# Design review: a nanobody against TsaE

## The starting design

The target is the tRNA threonylcarbamoyladenosine biosynthesis protein TsaE from Spirochaetota, possibly one domain of it. The binder is a 113-residue nanobody, numbered sequentially along its chain instead of by an antibody scheme.

Target sequence: MAFVVKILDQVLLEGLEDAVKTILSITGVKTNLFLSGNPGAGKTTFVRALVKFLGSRDLALSPSFSLMNLYSFPEGTIYHLDLYRLDDIEEAFDLDIEEILYSHETKLIEWADKFPSLMKNGYQIVFEINQDFSRKITLLKV

Starting nanobody: QVQLVESGGGLVQPGRSLRLSCAASGYTSDILRMAWYRQAPGKQRELVASIFSNGDTYYADSVKGRFTISRDNGKNTVYLQMNSLKPEDTAVYYCNVDINSYWGQGTQVTVSS

Modelled complex:
Amino acid sequence: MAFVVKILDQVLLEGLEDAVKTILSITGVKTNLFLSGNPGAGKTTFVRALVKFLGSRDLALSPSFSLMNLYSFPEGTIYHLDLYRLDDIEEAFDLDIEEILYSHETKLIEWADKFPSLMKNGYQIVFEINQDFSRKITLLKV
Amino acid sequence: QVQLVESGGGLVQPGRSLRLSCAASGYTSDILRMAWYRQAPGKQRELVASIFSNGDTYYADSVKGRFTISRDNGKNTVYLQMNSLKPEDTAVYYCNVDINSYWGQGTQVTVSS
Repeated sequence: MAFVVKILDQVLLEGLEDAVKTILSITGVKTNLFLSGNPGAGKTTFVRALVKFLGSRDLALSPSFSLMNLYSFPEGTIYHLDLYRLDDIEEAFDLDIEEILYSHETKLIEWADKFPSLMKNGYQIVFEINQDFSRKITLLKV
Repeated sequence: QVQLVESGGGLVQPGRSLRLSCAASGYTSDILRMAWYRQAPGKQRELVASIFSNGDTYYADSVKGRFTISRDNGKNTVYLQMNSLKPEDTAVYYCNVDINSYWGQGTQVTVSS
């Protein structure tokens, strides 16, 4: 039951913090945020801005072969998952991903489209690049 | 620029209560997060409580159950009700809006017999 709740169009890099703030005001902080979009569409840049805006001292990097990075912020922990290299959902269960998705923490999940059954109880954020290289960011309730 | 004014601090005996308030002015957009931090002498500033615009609240373990954070949606004002105060709560209390951007001057809370 996915439906659009917000569209932020013509977003430039200098407007990214405001975009993060707007999205968090709708989604809350302790929820599942599923990040979708082609490589280079702005997912990593958005994660960096969000992690910084929440007050983490950690630098957000693409998760390594461990598939998950943890960042601390004043209100708790951010779980940053990248499912790109997972071959099947059983590998995700070996990492306790379902337990993480039900936790009361902040979860940022890239490439969740590979496993649609995981995309629930949260929000999907879709990144697209406009012709002028600004971004269109679409927020869906899932 | 945003200005933050804390008030409500004072000297109280252990077990008593205080209510802090902080008004934010000069802010041109909605404030997502309002928070109280504290700093005791020789220590780093630490989060005490925060409240988000959607109503979600978060508390440090040391104050959970004794302190209550609240905000007035229309006044850009955050409050901290501090019950069952202990000597270890002695600190300068600072409010903050939207992380790491703006700080007030602080209000001293001293809990001593």

None of these binders has been made or assayed, so every structure and binding effect here is computed.

The nanobody sits across a helical patch and the loops beside it. In CDR1, Leu32 packs against the target's Lys21, Leu24, Ser25 and Phe53, while Ser29 and Asp30 hydrogen-bond to Lys21, the latter through a backbone interaction. In CDR3, Asp98 forms a salt bridge with that lysine and joins Ile99 against the target's Phe53. On the loop side, the target's Glu75 meets the binder's Arg33, framework Leu47, and CDR2 residues Ser50, Phe52 and Tyr58.

A script chooses the replacements, and each variant is built on and compared with the working design, the best one so far.

## Around the target's Glu75

R33N replaces the arginine that forms a salt bridge with the target's Glu75. Predicted target engagement falls far below that of the starting design, and the variant has no reliable docked position. Asparagine is shorter and neutral, so it probably cannot give the carboxylate the same support.

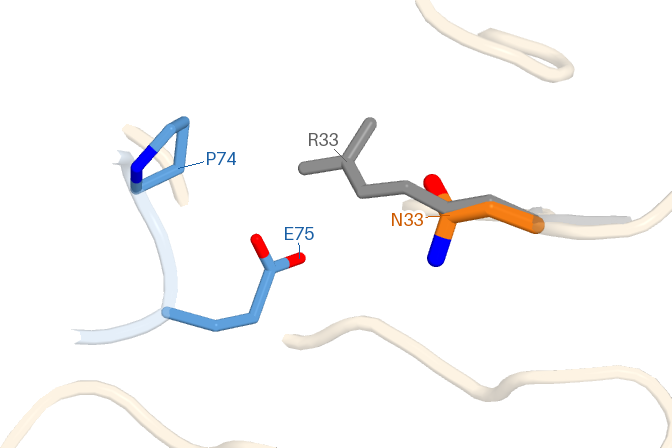
R33N overlaid on the earlier pose near Pro74 and Glu75, with the old side chain gray, the new one orange and target residues blue. These views use one predicted model apiece and draw its polar contacts as dashes; some don't hold up in repeat predictions, and the text doesn't count them.

S50K changes a serine that hydrogen-bonds to the same glutamate. Modelled binding suffers badly, again without a dependable pose. A positive charge might seem to suit Glu75, but lysine is probably too long for a place where serine already reaches it.

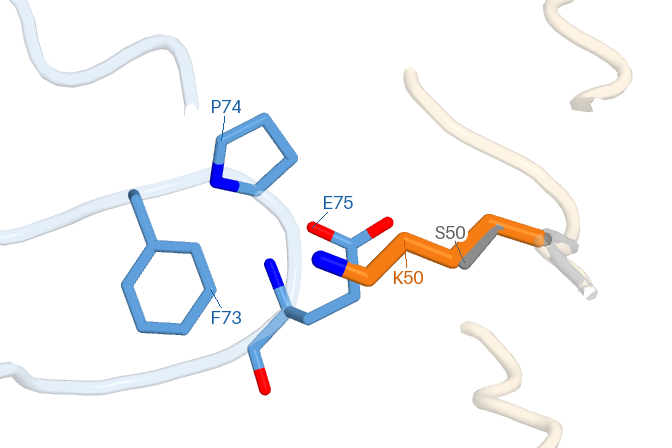
S50K overlaid on the earlier pose beside the target's Phe73, Pro74 and Glu75.

F52S and D98Y come together: Phe52 packs on the target's Val29 and Glu75, and Asp98 contacts Lys21 and Phe53. Per the model, the pair probably lowers affinity sharply. The complex is too uncertain to show new contacts. Removing a ring on one side and a charge on the other could each do harm.

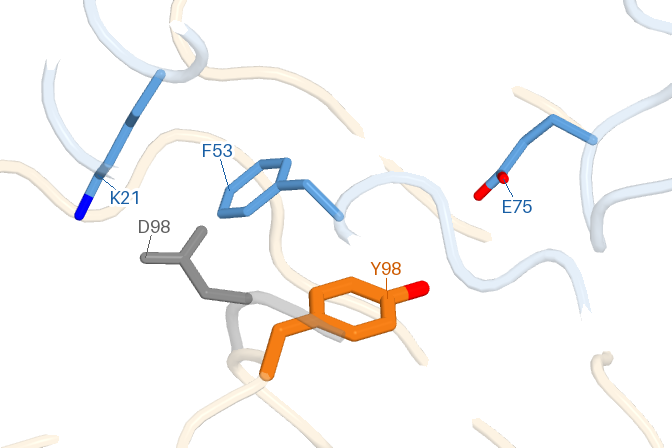
D98Y overlaid on the earlier pose, with the target's Lys21, Phe53 and Glu75.

D56I alters a CDR2 residue with no lasting target contact, while Y58F takes the hydroxyl from a ring lying against the target's Lys30 and Glu75. Their predicted effect on engagement is a large reduction. No trustworthy pose emerges, and the earlier contacts do not explain so large a loss. The starting design remains the working design.

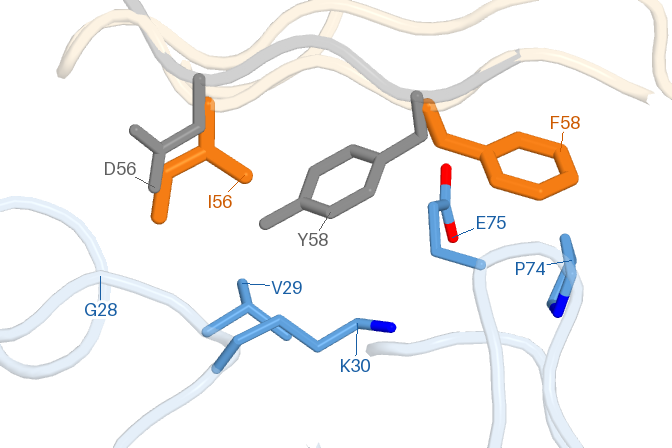
Y58F and D56I overlaid on the earlier pose near the target's Gly28, Val29, Lys30, Pro74 and Glu75.

## CDR1 and the helical patch

L32F enlarges the side chain that rests on the target's Lys21, Leu24, Ser25 and Phe53. Predicted binding improves, and this variant becomes the working design. Phe32 keeps Lys21, Leu24 and Phe53 and trades Ser25 for Val29. Meanwhile the binder's Ser29 loses its hydrogen bond to Lys21, and Asp98 loses both its salt bridge and its packing. The ring probably fits this largely nonpolar patch well enough to outweigh those losses.

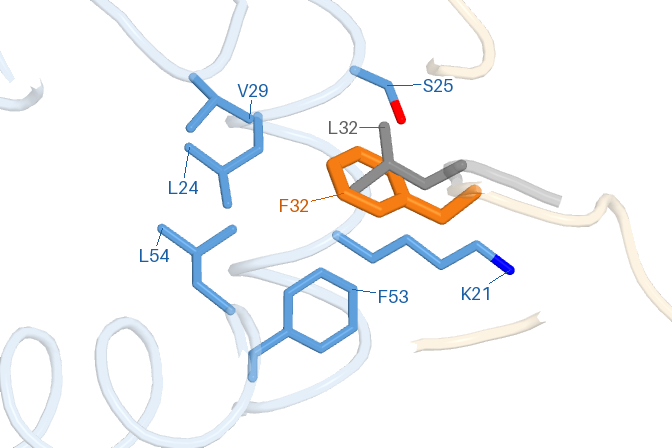
L32F among the target's Lys21, Leu24, Ser25, Val29, Phe53 and Leu54.

T28D changes a residue that makes no consistent contact, and R33Y replaces the salt-bridge partner of the target's Glu75. The model suggests a steep drop in affinity. Asp28 stays out of contact, while Tyr33 hydrogen-bonds to Glu75 and packs against it. Taken with R33N, this suggests that a neutral donor is a poor substitute for arginine, though T28D may contribute.

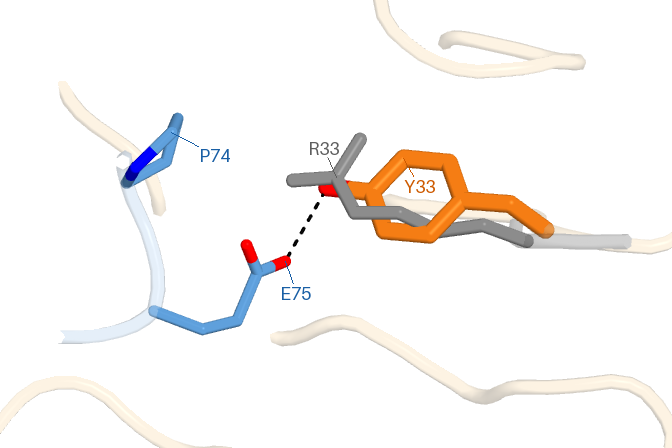
R33Y beside the target's Pro74 and Glu75.

S29Y replaces a serine that now only grazes the target's Lys21, and F32V shrinks the ring on the helical patch. Computed engagement is much reduced relative to the working design. Tyr29 finds no stable contact, and Val32 reaches only Lys21 and Phe53. The binder's Asp98 returns to Phe53, but Asp30 loses its backbone hydrogen bond. An underfilled patch is a plausible cause, although the two replacements cannot be separated.

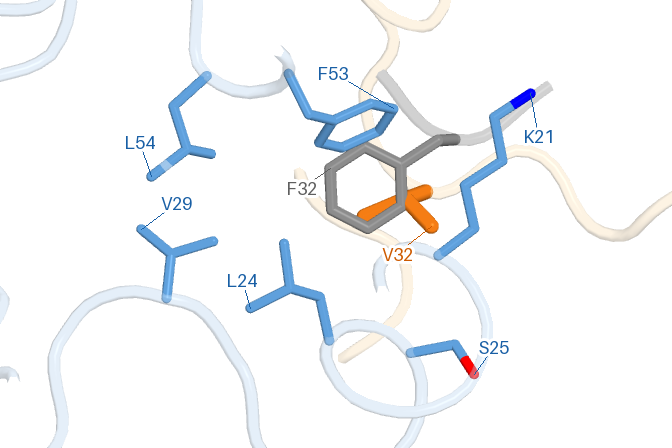
F32V with the target's Lys21, Leu24, Ser25, Val29, Phe53 and Leu54.

## CDR3 and the flanking contacts

I99G removes a side chain that packs on the target's Leu54 in the working design, and N100E changes one that just brushes Gly55. Binding is predicted to suffer, and the nanobody docks differently. Gly99 lies loosely near the target's Thr27, Gly28 and Lys30, while Glu100 hydrogen-bonds to Tyr123 and packs on it and Lys141. These new contacts belong to another pose and apparently do not repay the loss of the original fit.

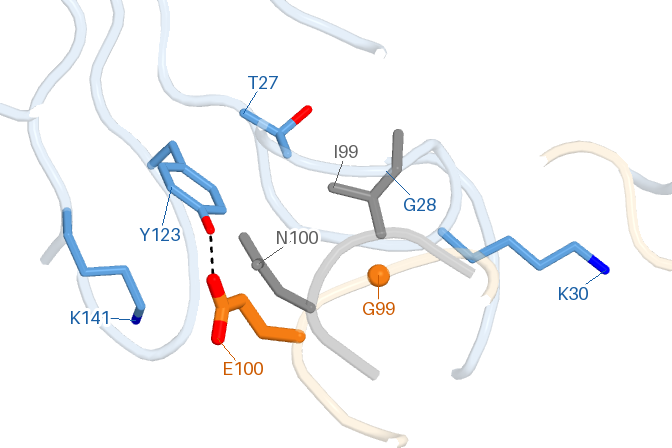
I99G and N100E near the target's Thr27, Gly28, Lys30, Tyr123 and Lys141, with the earlier binder overlaid on the new pose.

F32W enlarges the ring on the target's Lys21, Leu24, Val29 and Phe53, while Y58S removes a ring that packs on Glu75. Per the model, affinity probably falls a long way. Trp32 keeps all those partners and adds Leu54, and Ser58 still touches Glu75, so the contacts alone do not explain the result. Tryptophan may crowd the patch, or serine may cover the glutamate too thinly.

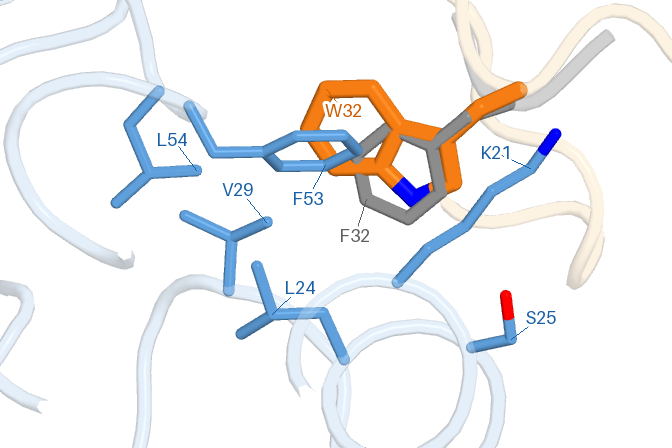
F32W among the target's Lys21, Leu24, Ser25, Val29, Phe53 and Leu54.

N54Q and D56V change CDR2 residues that only skim the target, Asn54 at Ser25 and Gly28, and Asp56 at Gly28 and Val29. Predicted engagement is greatly reduced. Gln54 packs on the target's Ser25 and hydrogen-bonds to its backbone, the binder's Phe32 also reaches Ser25, and Val56 has no regular partner. The added contacts give no account of the loss. One possibility is that the original polar residues help shape the CDR2 turn.

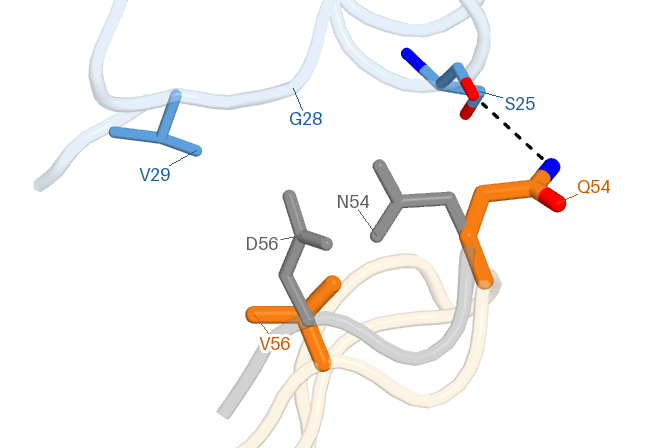
N54Q and D56V beside the target's Ser25, Gly28 and Val29.

D30S changes the residue with the backbone hydrogen bond to the target's Lys21, and D56F puts a ring where aspartate skims Gly28 and Val29. Modelled binding suffers heavily. Ser30 keeps the hydrogen bond, Phe56 packs on the target's Lys30, and the pose shifts. The bulky ring may displace the nanobody, or the loss of two negative charges near target lysines may matter.

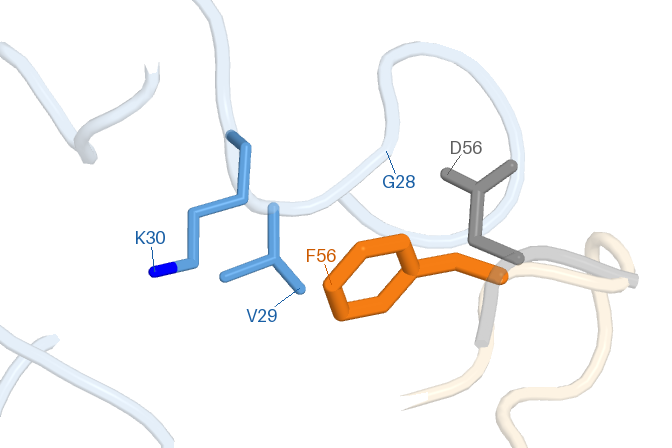
D56F near the target's Gly28, Val29 and Lys30.

## The rings between the helix and Glu75

F32Y adds a hydroxyl to the ring on the helical patch, and S50F replaces the serine hydrogen-bonded to the target's Glu75. The model points to far lower affinity and cannot place the variant with confidence. As with S50K, a large residue at position 50 probably does not fit. Burying a hydroxyl in the patch could cost something too.

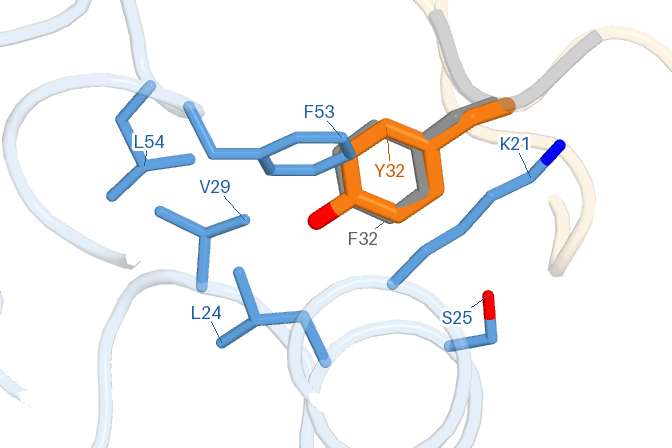
F32Y overlaid on the earlier pose among the target's Lys21, Leu24, Ser25, Val29, Phe53 and Leu54.

F52Q replaces the ring against the target's Val29 and Glu75, and D56G removes the side chain lightly touching Gly28 and Val29. Predicted engagement drops far below that of the working design, with no convincing pose. Glutamine lacks the broad nonpolar face of phenylalanine, and glycine may loosen the loop.

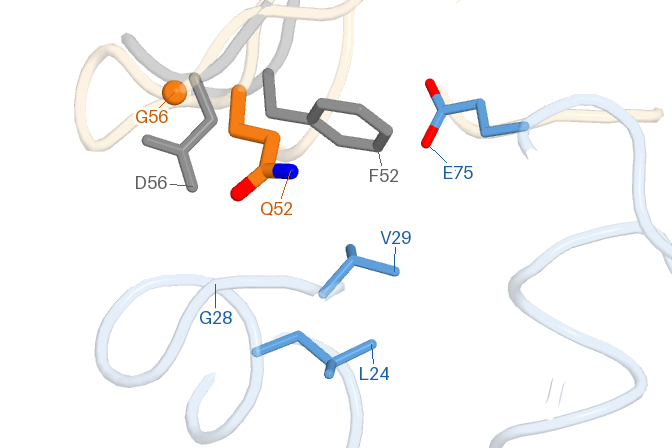
F52Q and D56G with the target's Leu24, Gly28, Val29 and Glu75.

D30G strips the side chain from the residue bonded to the target's Lys21, and F52A cuts the ring on Val29 and Glu75 down to a methyl group. Binding is expected to suffer severely. Gly30 retains the backbone hydrogen bond, but Ala52 loses steady contact. The binder's Ser29 and Asp98 regain their bonds to Lys21, and Phe32 picks up Ser25, yet these gains apparently fail to compensate.

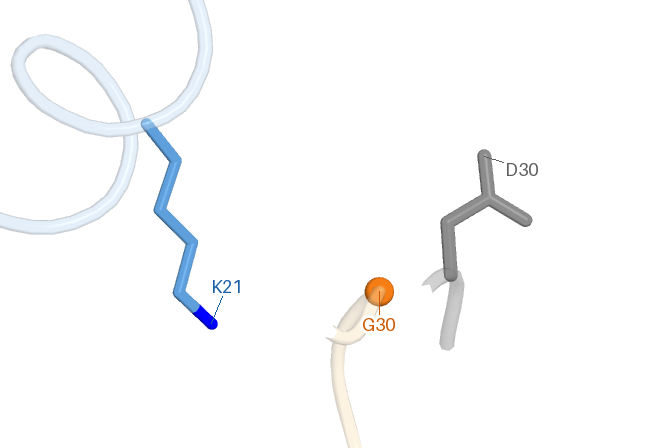
D30G beside the target's Lys21.

F52G removes that same packing on Val29 and Glu75, this time with no other replacement. Per the model, it probably weakens affinity greatly. Gly52 makes no sustained contact, although the binder's Phe32 again reaches the target's Ser25. Changing position 52 is thus enough for a large predicted loss, and missing ring packing would fit the serine, glutamine and alanine variants as well.

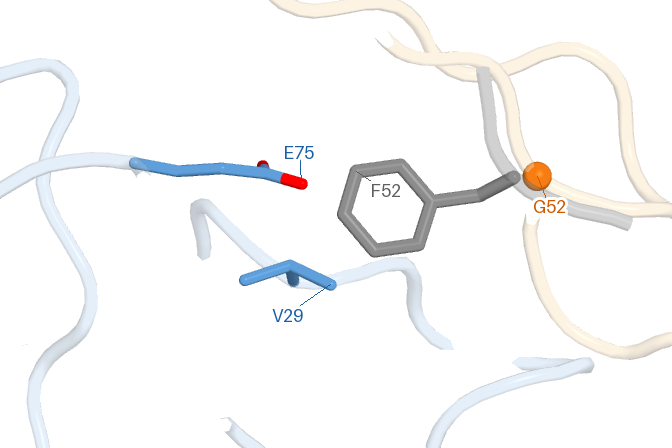
F52G near the target's Val29 and Glu75.

Y58F removes the hydroxyl from the ring on the target's Glu75, and I99Y replaces the isoleucine on Leu54. Predicted engagement improves relative to the working design, and both replacements are carried forward. Phe58 still packs on Glu75. Tyr99 keeps Leu54, extends over Gly55, Pro74 and Glu75, and hydrogen-bonds to the glutamate, against which the binder's Ser50 now packs as well. Tyrosine plausibly helps by spanning helix and loop, but neither replacement is tried alone, so the credit belongs to the pair.

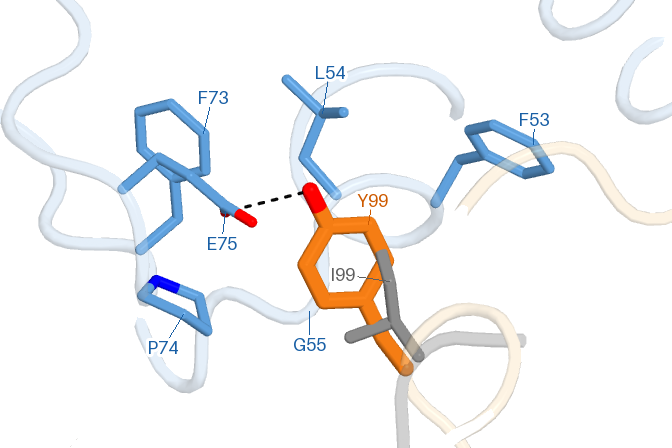
I99Y with the target's Phe53, Leu54, Gly55, Phe73, Pro74 and Glu75.

## What the target asks of a binder

The best design overall carries L32F, Y58F and I99Y. Its predicted binding is far better than that of the start, and its interface is modelled with confidence.

Final nanobody: QVQLVESGGGLVQPGRSLRLSCAASGYTSDIFRMAWYRQAPGKQRELVASIFSNGDTFYADSVKGRFTISRDNGKNTVYLQMNSLKPEDTAVYYCNVDYNSYWGQGTQVTVSS

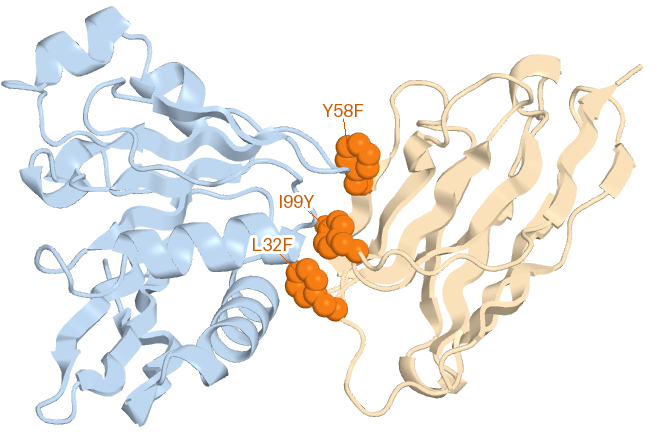
The final complex, with the target pale blue, the binder pale orange and side chains that differ from the start as orange spheres.

The predictions favor surrounding the target's Glu75 with well-fitted partners: a positive arginine at binder position 33, a small hydrogen-bonding serine at 50, and a phenylalanine at 52 that also covers the target's Val29. The binder's Leu47 packs on Pro74 and Glu75, though it is never varied. Phenylalanine at 58 and tyrosine at 99 are favored as a pair, with the tyrosine linking the target's Leu54 to Glu75.

On the patch formed by the target's Lys21, Leu24, Val29 and Phe53, the predictions prefer phenylalanine at binder position 32. Valine, tryptophan and tyrosine appear there only in poorer variants, each alongside another replacement. The binder's Asp30 adds a backbone hydrogen bond to Lys21, whereas the salt bridge from Asp98 appears dispensable once Phe32 is present.

The predictions argue against a neutral residue at binder position 33, bulk at 50 and loss of the ring at 52. Asp56 also deserves caution despite its slight contact, since every variant replacing it fares much worse, although none isolates it. Added contacts do not by themselves mean better predicted binding, and both improved variants leave Arg33, Ser50 and Phe52 in place.